Student: The target is UPF0310 protein MAV_1800, from the Terrabacteria group: MTNWINTVSRDHVEAGVRGRFTQANHGKPHMLRKMARGDWIVFYSPKTVYPDGEPLQAFTAIGQVADDEPYRAEMTPDFQPWRRKVDFLDCTQTPIRPLIDQLDFIEDKARWGYKFRFGVFKIDDHDLEVIRSAMTDS

The starting design is a 76-residue minibinder: HETVIERLRRFIADAKRKMERAARLMARYRARRARLGPGDEDERAEISEKIDMLKLIYHFNRELYMSARAELRRRQ

Predicted complex (target, then binder):
């Protein structure tokens, strides 16, 4: 079982939560192929609205991969994005700043946002539990 | 105290605004992409990705708009 962060604006996360999916960032489905059923995905939103909305810097959703392989959503003839099905947990939007010191994947606290440039990346079980507890407690 | 009809109308207006914003941004990016030359392959790919990201936002809000308008018609 692998744990993932997916970096995407809140408006994209809202669409995915409603449709129970995660979509390939930047049209690059290869990361979706690496995900297995039961993997955890945490969504981090640097901004509220794509591409130039207000700063947010919060974890906005969390769920588990609910399928065995990527599928194409045939929305229109010119828009057929790759997706994975996701079972989302009830959670609360959780700012990242109070958690920075507890997260192992943040190697440089002064440049804590650097890792998110990679879009989709793996995190260890410790980091998942820090984030999941913060998003689901209260 | 806002009524159900008033909340629904505000929701419809909000969905329309978001849909139209995405459409305007896509149109600007398409125009910019059309001006690029053969040597601009990296920028062309970047713009195409932005358009694809905006397509999700456009279609999501279009569905909300259409659904909410149908609900409003049922209540009138």
């Amino acid at each position: 079982m692998t744990n993932w962060i997916n970096t995407v604006s809140r408006d994209h996360v809202e669409a995915g939560v409603r449709g129970r999916f995660t979509q390939a960032n930047h049209g690059k489905p290869h990361m979706l192929r690496k995900m297995a059923r039961g993997d955890w995905i945490v969504f981090y939103s640097p901004k509220t609205v794509y591409p130039d909305g207000e700063p947010l810097q919060a974890f906005t959703a969390i769920g588990q991969v609910a399928d065995d392989e990527p599928y194409r959503a045939e929305m229109t003839p010119d828009f057929q994005p790759w997706r994975r099905k996701v079972d989302f947990l009830d959670c609360t939007q959780t700012p990242i700043r109070p958690l920075i010191d507890q997260l192992d994947f943040i190697e440089d606290k002064a440049r804590w946002g650097y890792k998110f440039r990679f879009g989709v990346f793996k995190i260890d079980d410790h980091d998942l539990e820090v984030i999941r507890s913060a998003m689901t407690d209260s | 105290h806002e009524t159900v009809i008033e909340r629904l109308r505000r929701f419809i207006a909000d969905a329309k605004r978001k849909m139209e914003r995405a459409a305007r941004l896509m149109a600007r990016y398409r125009a910019r992409r059309a001006r690029l030359g053969p040597g601009d392959e990296d920028e062309r790919a970047e713009i195409s990705e932005k358009i694809d990201m905006l397509k999700l936002i456009y279609h999501f809000n279009r569905e909300l708009y259409m659904s909410a308008r149908a609900e409003l018609r049922r209540r009138q």

Where do they meet?

Tutor: The binder's second helix lies against the target's Asp11, His12, Ala15, Arg18, Phe21 and Gln23, and against loops bearing His26, Tyr50 and Phe79. Its first helix reaches the target's Tyr50 through Arg21. All structures and binding effects here are model predictions, not experimental findings.

Student: Characterise the outcome of glutamate in place of Leu56 with methionine in place of Ile57.

Tutor: Predicted binding is greatly impaired, with no reliable pose. Leu56 normally nestles among the target's His12, Ala15, Phe21, Gln23 and Phe79, while Ile57 touches its Asp11 and His12. Burying a charge among those rings is probably costly, but the two swaps cannot be separated.

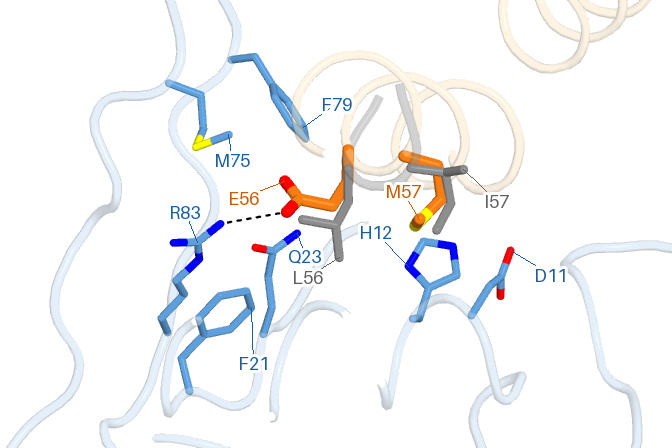
Glutamate and methionine in place of Leu56 and Ile57 near the target's His12, Phe21 and Phe79, with old side chains gray, new ones orange and target residues blue. Dashes in these pictures mark polar contacts in a single prediction; the description keeps to bonds found in a majority of the models.

Student: Does phenylalanine alone in place of Ile57 lose or gain affinity?

Tutor: It loses a great deal of predicted affinity, and its placement is uncertain. A rigid ring may not fit where isoleucine meets the target's Asp11 and His12.

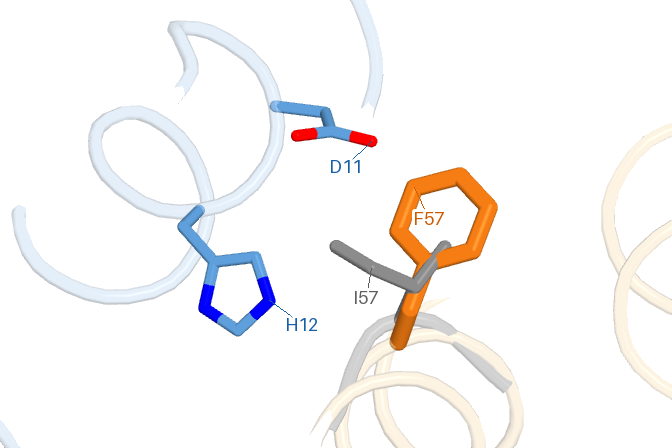
Phenylalanine in place of Ile57, laid onto the earlier pose by the target's Asp11 and His12.

Student: Does binding survive methionine in place of Phe60?

Tutor: No, it is predicted to weaken sharply. On the second helix, Phe60 rests against the target's Ala15 and Arg18; methionine keeps only Ala15. Hydrogen bonds to the target's His26 and Asp78 also disappear, despite some new packing elsewhere. A flat ring probably covers arginine better than a flexible chain does.

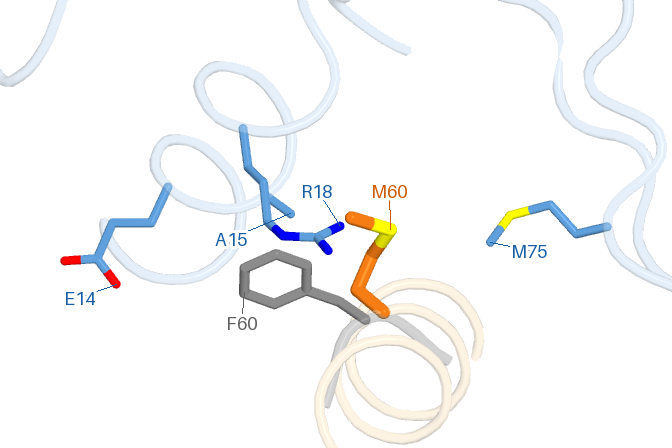
Methionine in place of Phe60, with the target's Ala15 and Arg18.

Student: Would a mutant with valine in place of Arg21, tyrosine in place of Lys55 and histidine in place of Ile57 be preferred?

Tutor: No, the working design is predicted to bind far better, and the mutant finds no convincing pose. Valine cannot make Arg21's hydrogen bond to the target's Tyr50 backbone, tyrosine cannot make Lys55's salt bridge to its Asp78, and histidine puts a ring by its His12. Any of these could contribute.

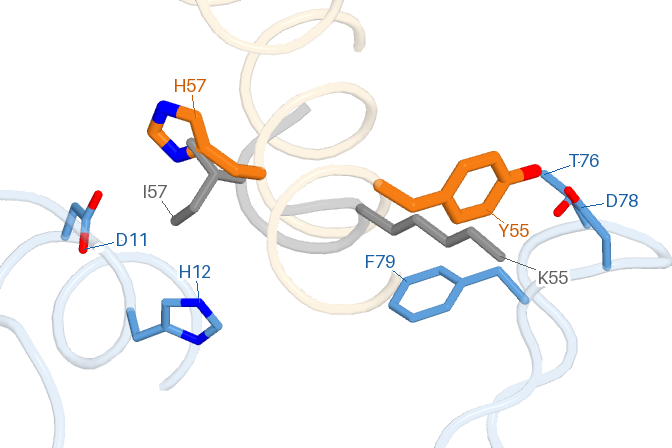
Histidine and tyrosine in place of Ile57 and Lys55, laid onto the earlier pose by the target's His12, Asp78 and Phe79.

Student: Characterise the effect of tyrosine in place of Asp52.

Tutor: Predicted binding is essentially unchanged, so the swap is not kept. The binder's Asp52, on the second helix, only grazes the target's Phe79, whereas tyrosine lies against Phe79 and Gly27. Losses may offset that gain: Lys55 gives up its hydrogen bond to the target's Asp78 backbone, and Leu56 trades the target's Ala15 and Phe21 for Pro81.

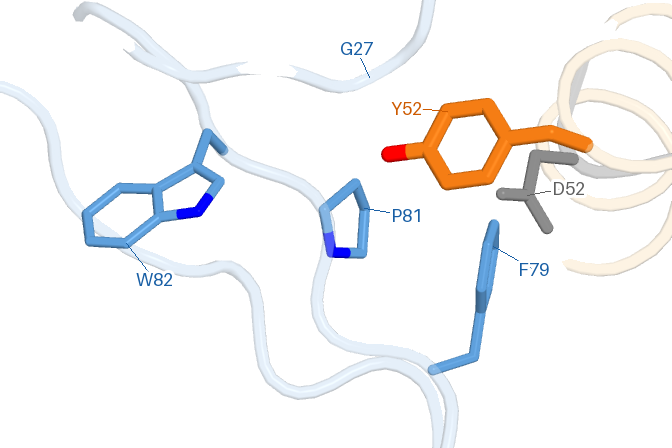
Tyrosine in place of Asp52, with the target's Gly27 and Phe79.

Student: Is affinity lost or gained with tryptophan in place of Phe60?

Tutor: Much is lost in the prediction, which gives no dependable pose. The double ring may be too large for the spot by the target's Ala15 and Arg18, so being aromatic is apparently not enough.

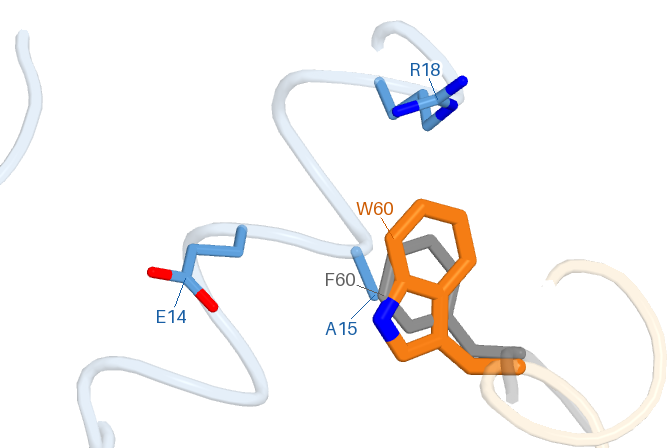
Tryptophan in place of Phe60, with the target's Ala15 and Arg18.

Student: Does binding stay intact with histidine in place of Glu49?

Tutor: Yes, and it is predicted to improve, so this becomes the working design. Both side chains, on the second helix, touch the target's His26 and hydrogen-bond to it. Elsewhere, Phe60 adds contact with the target's Glu14. Two histidine rings may pack well together, but the contacts do not clearly explain the gain.

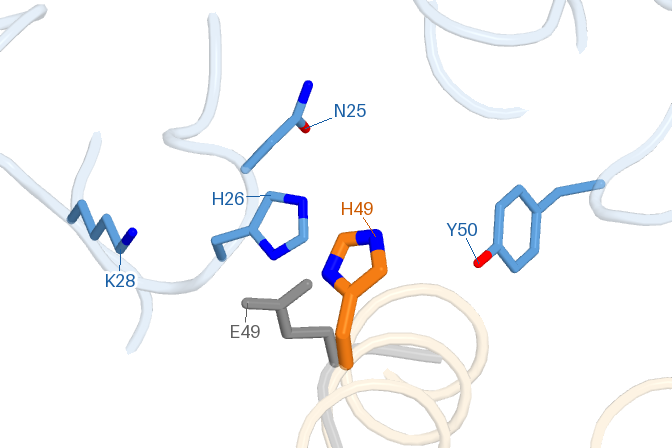
Histidine in place of Glu49, with the target's Asn25 and His26.

Student: With His49 present, would phenylalanine in place of Ile57 be preferred?

Tutor: No, the working design is expected to bind far better. Again no trustworthy pose replaces isoleucine's fit against the target's Asp11 and His12, suggesting a local problem that His49 cannot offset.

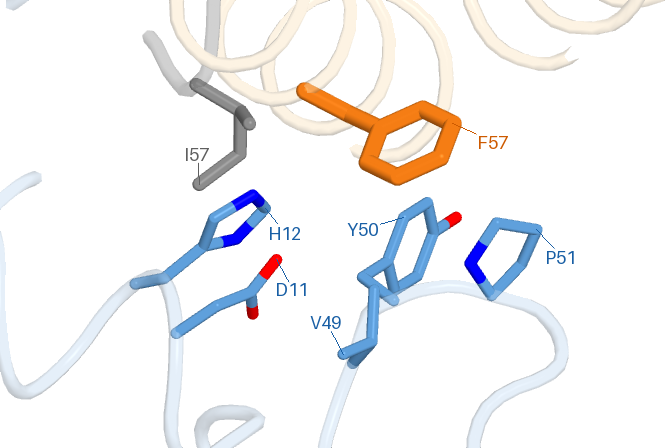
Phenylalanine in place of Ile57, with the target's Asp11, His12 and Tyr50.

Student: Characterise the outcome of tyrosine alone in place of Lys55.

Tutor: Modelled binding is severely impaired, and the pose is unresolved. Lysine lies along the target's Phe79 and hydrogen-bonds to its Asp78 backbone. The mutant with Tyr52 loses that bond without a net penalty, so I suspect the bulk of the ring or the loss of positive charge.

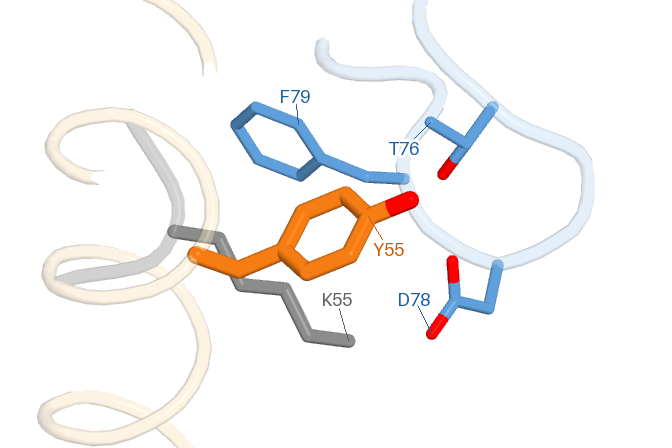
Tyrosine in place of Lys55, laid onto the earlier pose by the target's Asp78 and Phe79.

Student: Do glutamates in place of Phe11 and Asp14, together with tyrosine in place of Asp52, lose or gain affinity?

Tutor: They gain predicted affinity, and all three are carried forward. Tyr52 now spreads over the target's Asn25, His26, Gly27 and Phe79 and hydrogen-bonds to its Ala24 backbone, while Lys55 and Leu56 change contacts as they did with this tyrosine before. The binder's positions 11 and 14, on the first helix, make no lasting target contact before or after. Since tyrosine alone is neutral in the starting design, the gain may depend on His49 or the glutamates.

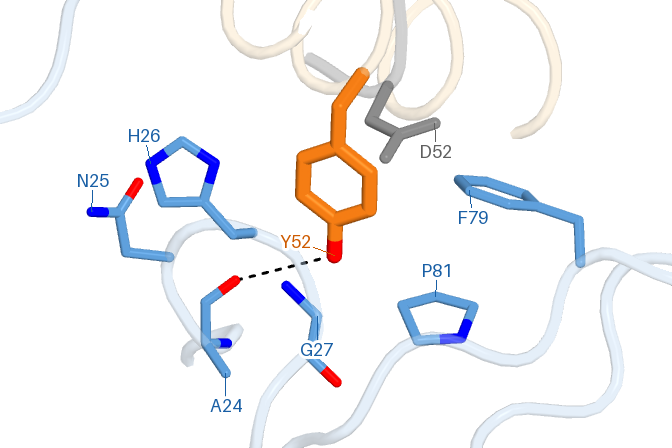
Tyrosine in place of Asp52, with the target's Ala24, Asn25, His26, Gly27 and Phe79.

Student: Does binding survive leucine in place of Ile57 with alanine in place of Phe60?

Tutor: No, the computed binding weakens greatly and the binder shifts. Alanine makes no stable contact, giving up the target's Ala15 and Arg18, and Leu57 leaves its Asp11 and His12 to brush Tyr50 and Pro51. Arg21 and His49 lose their hydrogen bonds to the target. Removing the ring plausibly removes an anchor, though neither swap is isolated.

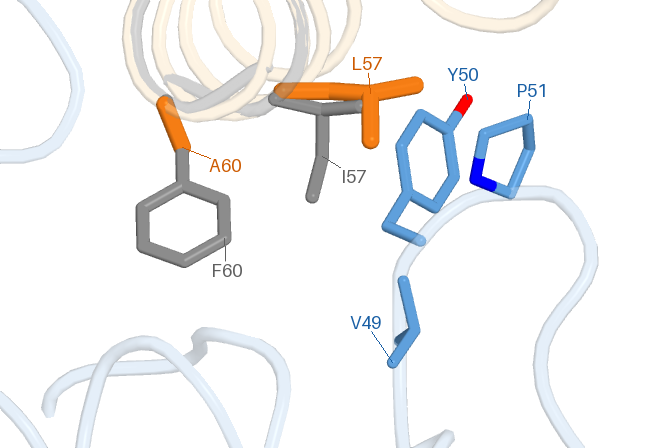
Leucine and alanine in place of Ile57 and Phe60, with the old binder laid onto the new pose by the target's Tyr50 and Pro51.

Student: Would leucine in place of Ile57 with tyrosine in place of His59 be preferred?

Tutor: Yes, it is predicted to bind better and becomes the working design. Leucine keeps isoleucine's contacts with the target's Asp11 and His12, and tyrosine keeps histidine's with its Met75, Thr76 and Phe79. The binder's Tyr29 gains the target's Pro51, while Tyr52 loses its hydrogen bond. Tyrosine's larger ring may cover that mostly nonpolar patch better, but the credit belongs to the pair. Leucine's fit here also points to alanine as the previous mutant's likelier problem.

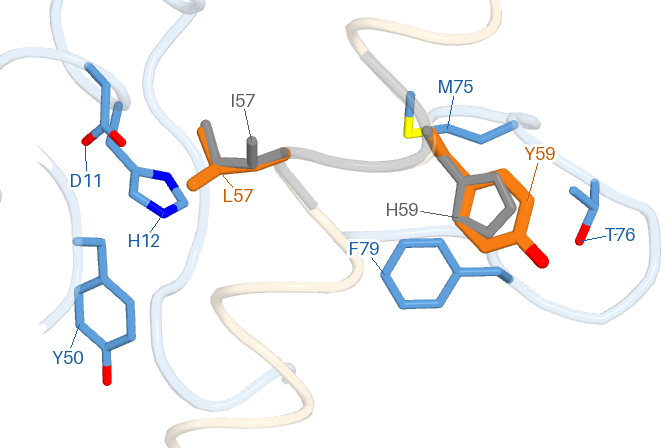
Tyrosine and leucine in place of His59 and Ile57, with the target's Asp11, His12, Met75, Thr76 and Phe79.

Student: Characterise the effect of phenylalanine in place of Leu57 with glutamine in place of Glu63.

Tutor: Predicted binding is heavily impaired. The binder moves, with Phe57 on the target's Tyr50 and Pro51 instead of Asp11 and His12. Gln63 loses glutamate's contact with the target's Met75, and the hydrogen bonds from Arg21 and His49 break. The earlier single swaps make the ring my main suspect.

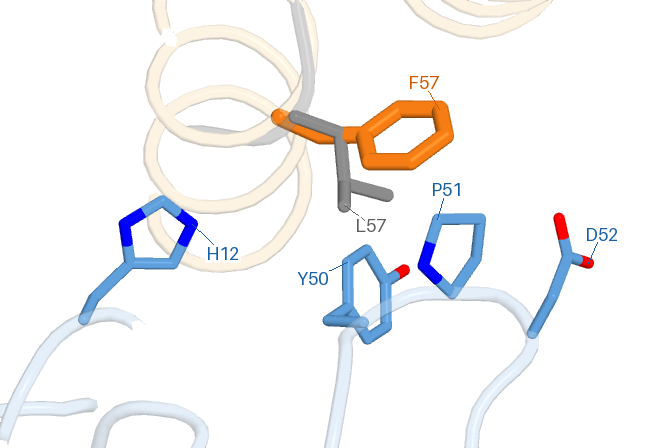
Phenylalanine in place of Leu57, with the old binder laid onto the new pose by the target's His12, Tyr50 and Pro51.

Student: Take those same two swaps plus tyrosine in place of the binder's Ala15. Is affinity lost or gained?

Tutor: The prediction is a large loss against the working design. Tyr15, on the first helix, has no regular target contact, just like alanine. Phe57 again lands on the target's Tyr50 and Pro51 in a displaced pose, and Gln63 only skims its Met75.

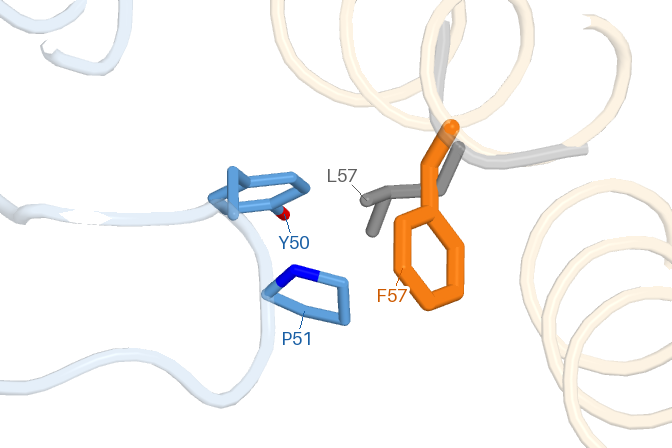
Phenylalanine in place of Leu57, with the old binder laid onto the new pose by the target's Tyr50 and Pro51.

Student: Does binding survive phenylalanines in place of Tyr29 and Leu57, with glycine in place of Pro38?

Tutor: No, it is expected to weaken drastically. The pose shifts, taking Phe57 to the target's Val49 and Pro51. Phe29 leaves the target's Pro51 and hardly reaches its Tyr50, while the binder's loop position 38 has no steady contact either way. Glu63 is retained here, so Phe57 is the swap these three displaced mutants share.

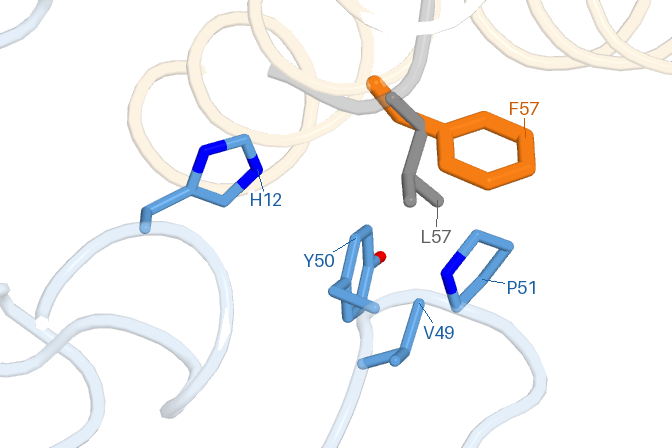
Phenylalanine in place of Leu57, with the old binder laid onto the new pose by the target's Val49 and Pro51.

Student: Would tryptophan in place of Arg21, phenylalanine in place of Lys55 and methionine in place of Phe60 be preferred?

Tutor: No, the working design is predicted to bind far better, and this mutant cannot be placed with confidence. It replaces the side chains that meet the target's Tyr50 backbone, Phe79 and Arg18. Methionine at 60 and a different ring at 55 each do badly alone, so tryptophan's share is unknown.

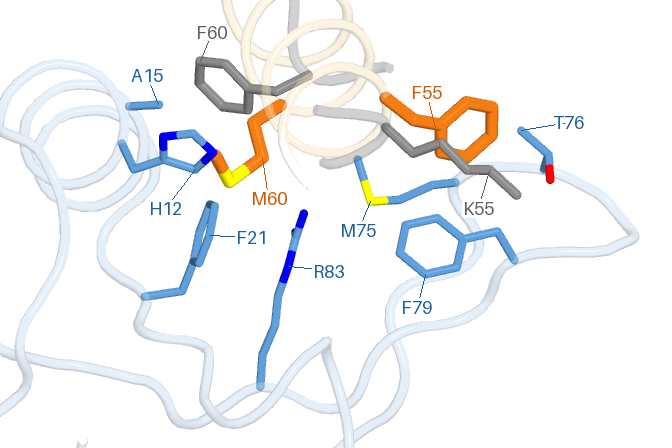
Methionine and phenylalanine in place of Phe60 and Lys55, with the target's Ala15, Phe21 and Phe79.

Student: Which design is best overall?

Tutor: The one carrying Glu11, Glu14, His49, Tyr52, Leu57 and Tyr59: HETVIERLRREIAEAKRKMERAARLMARYRARRARLGPGDEDERAEISHKIYMLKLLYYFNRELYMSARAELRRRQ

It is predicted to bind far better than the start, with a confidently modelled interface. In this complex its Glu11 also forms a salt bridge with the target's Arg18.

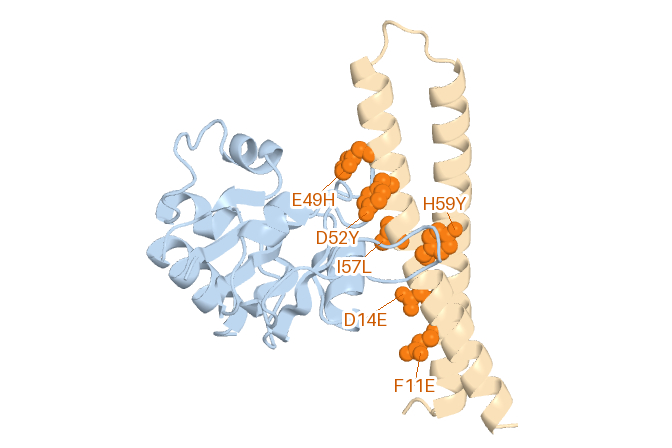
The whole final complex, with the target pale blue, the binder pale orange and the side chains that differ from the start as orange spheres.

Student: So what does this target want from a binder?

Tutor: The predictions favor a helix with a closely fitted nonpolar center: leucine at 56 by the target's His12 and Phe79, leucine or isoleucine at 57 by its Asp11 and His12, and phenylalanine at 60 over its Ala15 and Arg18.

Around that center, they favor histidine at 49 against the target's His26, lysine at 55 along its Phe79, and tyrosines at 52 and 59 against its loops, though the tyrosines help only in combination with other swaps. Arg21, Met53 and Leu54 stay in contact with the target's Tyr50, but none is tested alone.

They disfavor phenylalanine at 57, tyrosine at 55, and methionine or tryptophan at 60. On evidence from combined swaps only, they also argue against alanine at 60 and a negative charge at 56.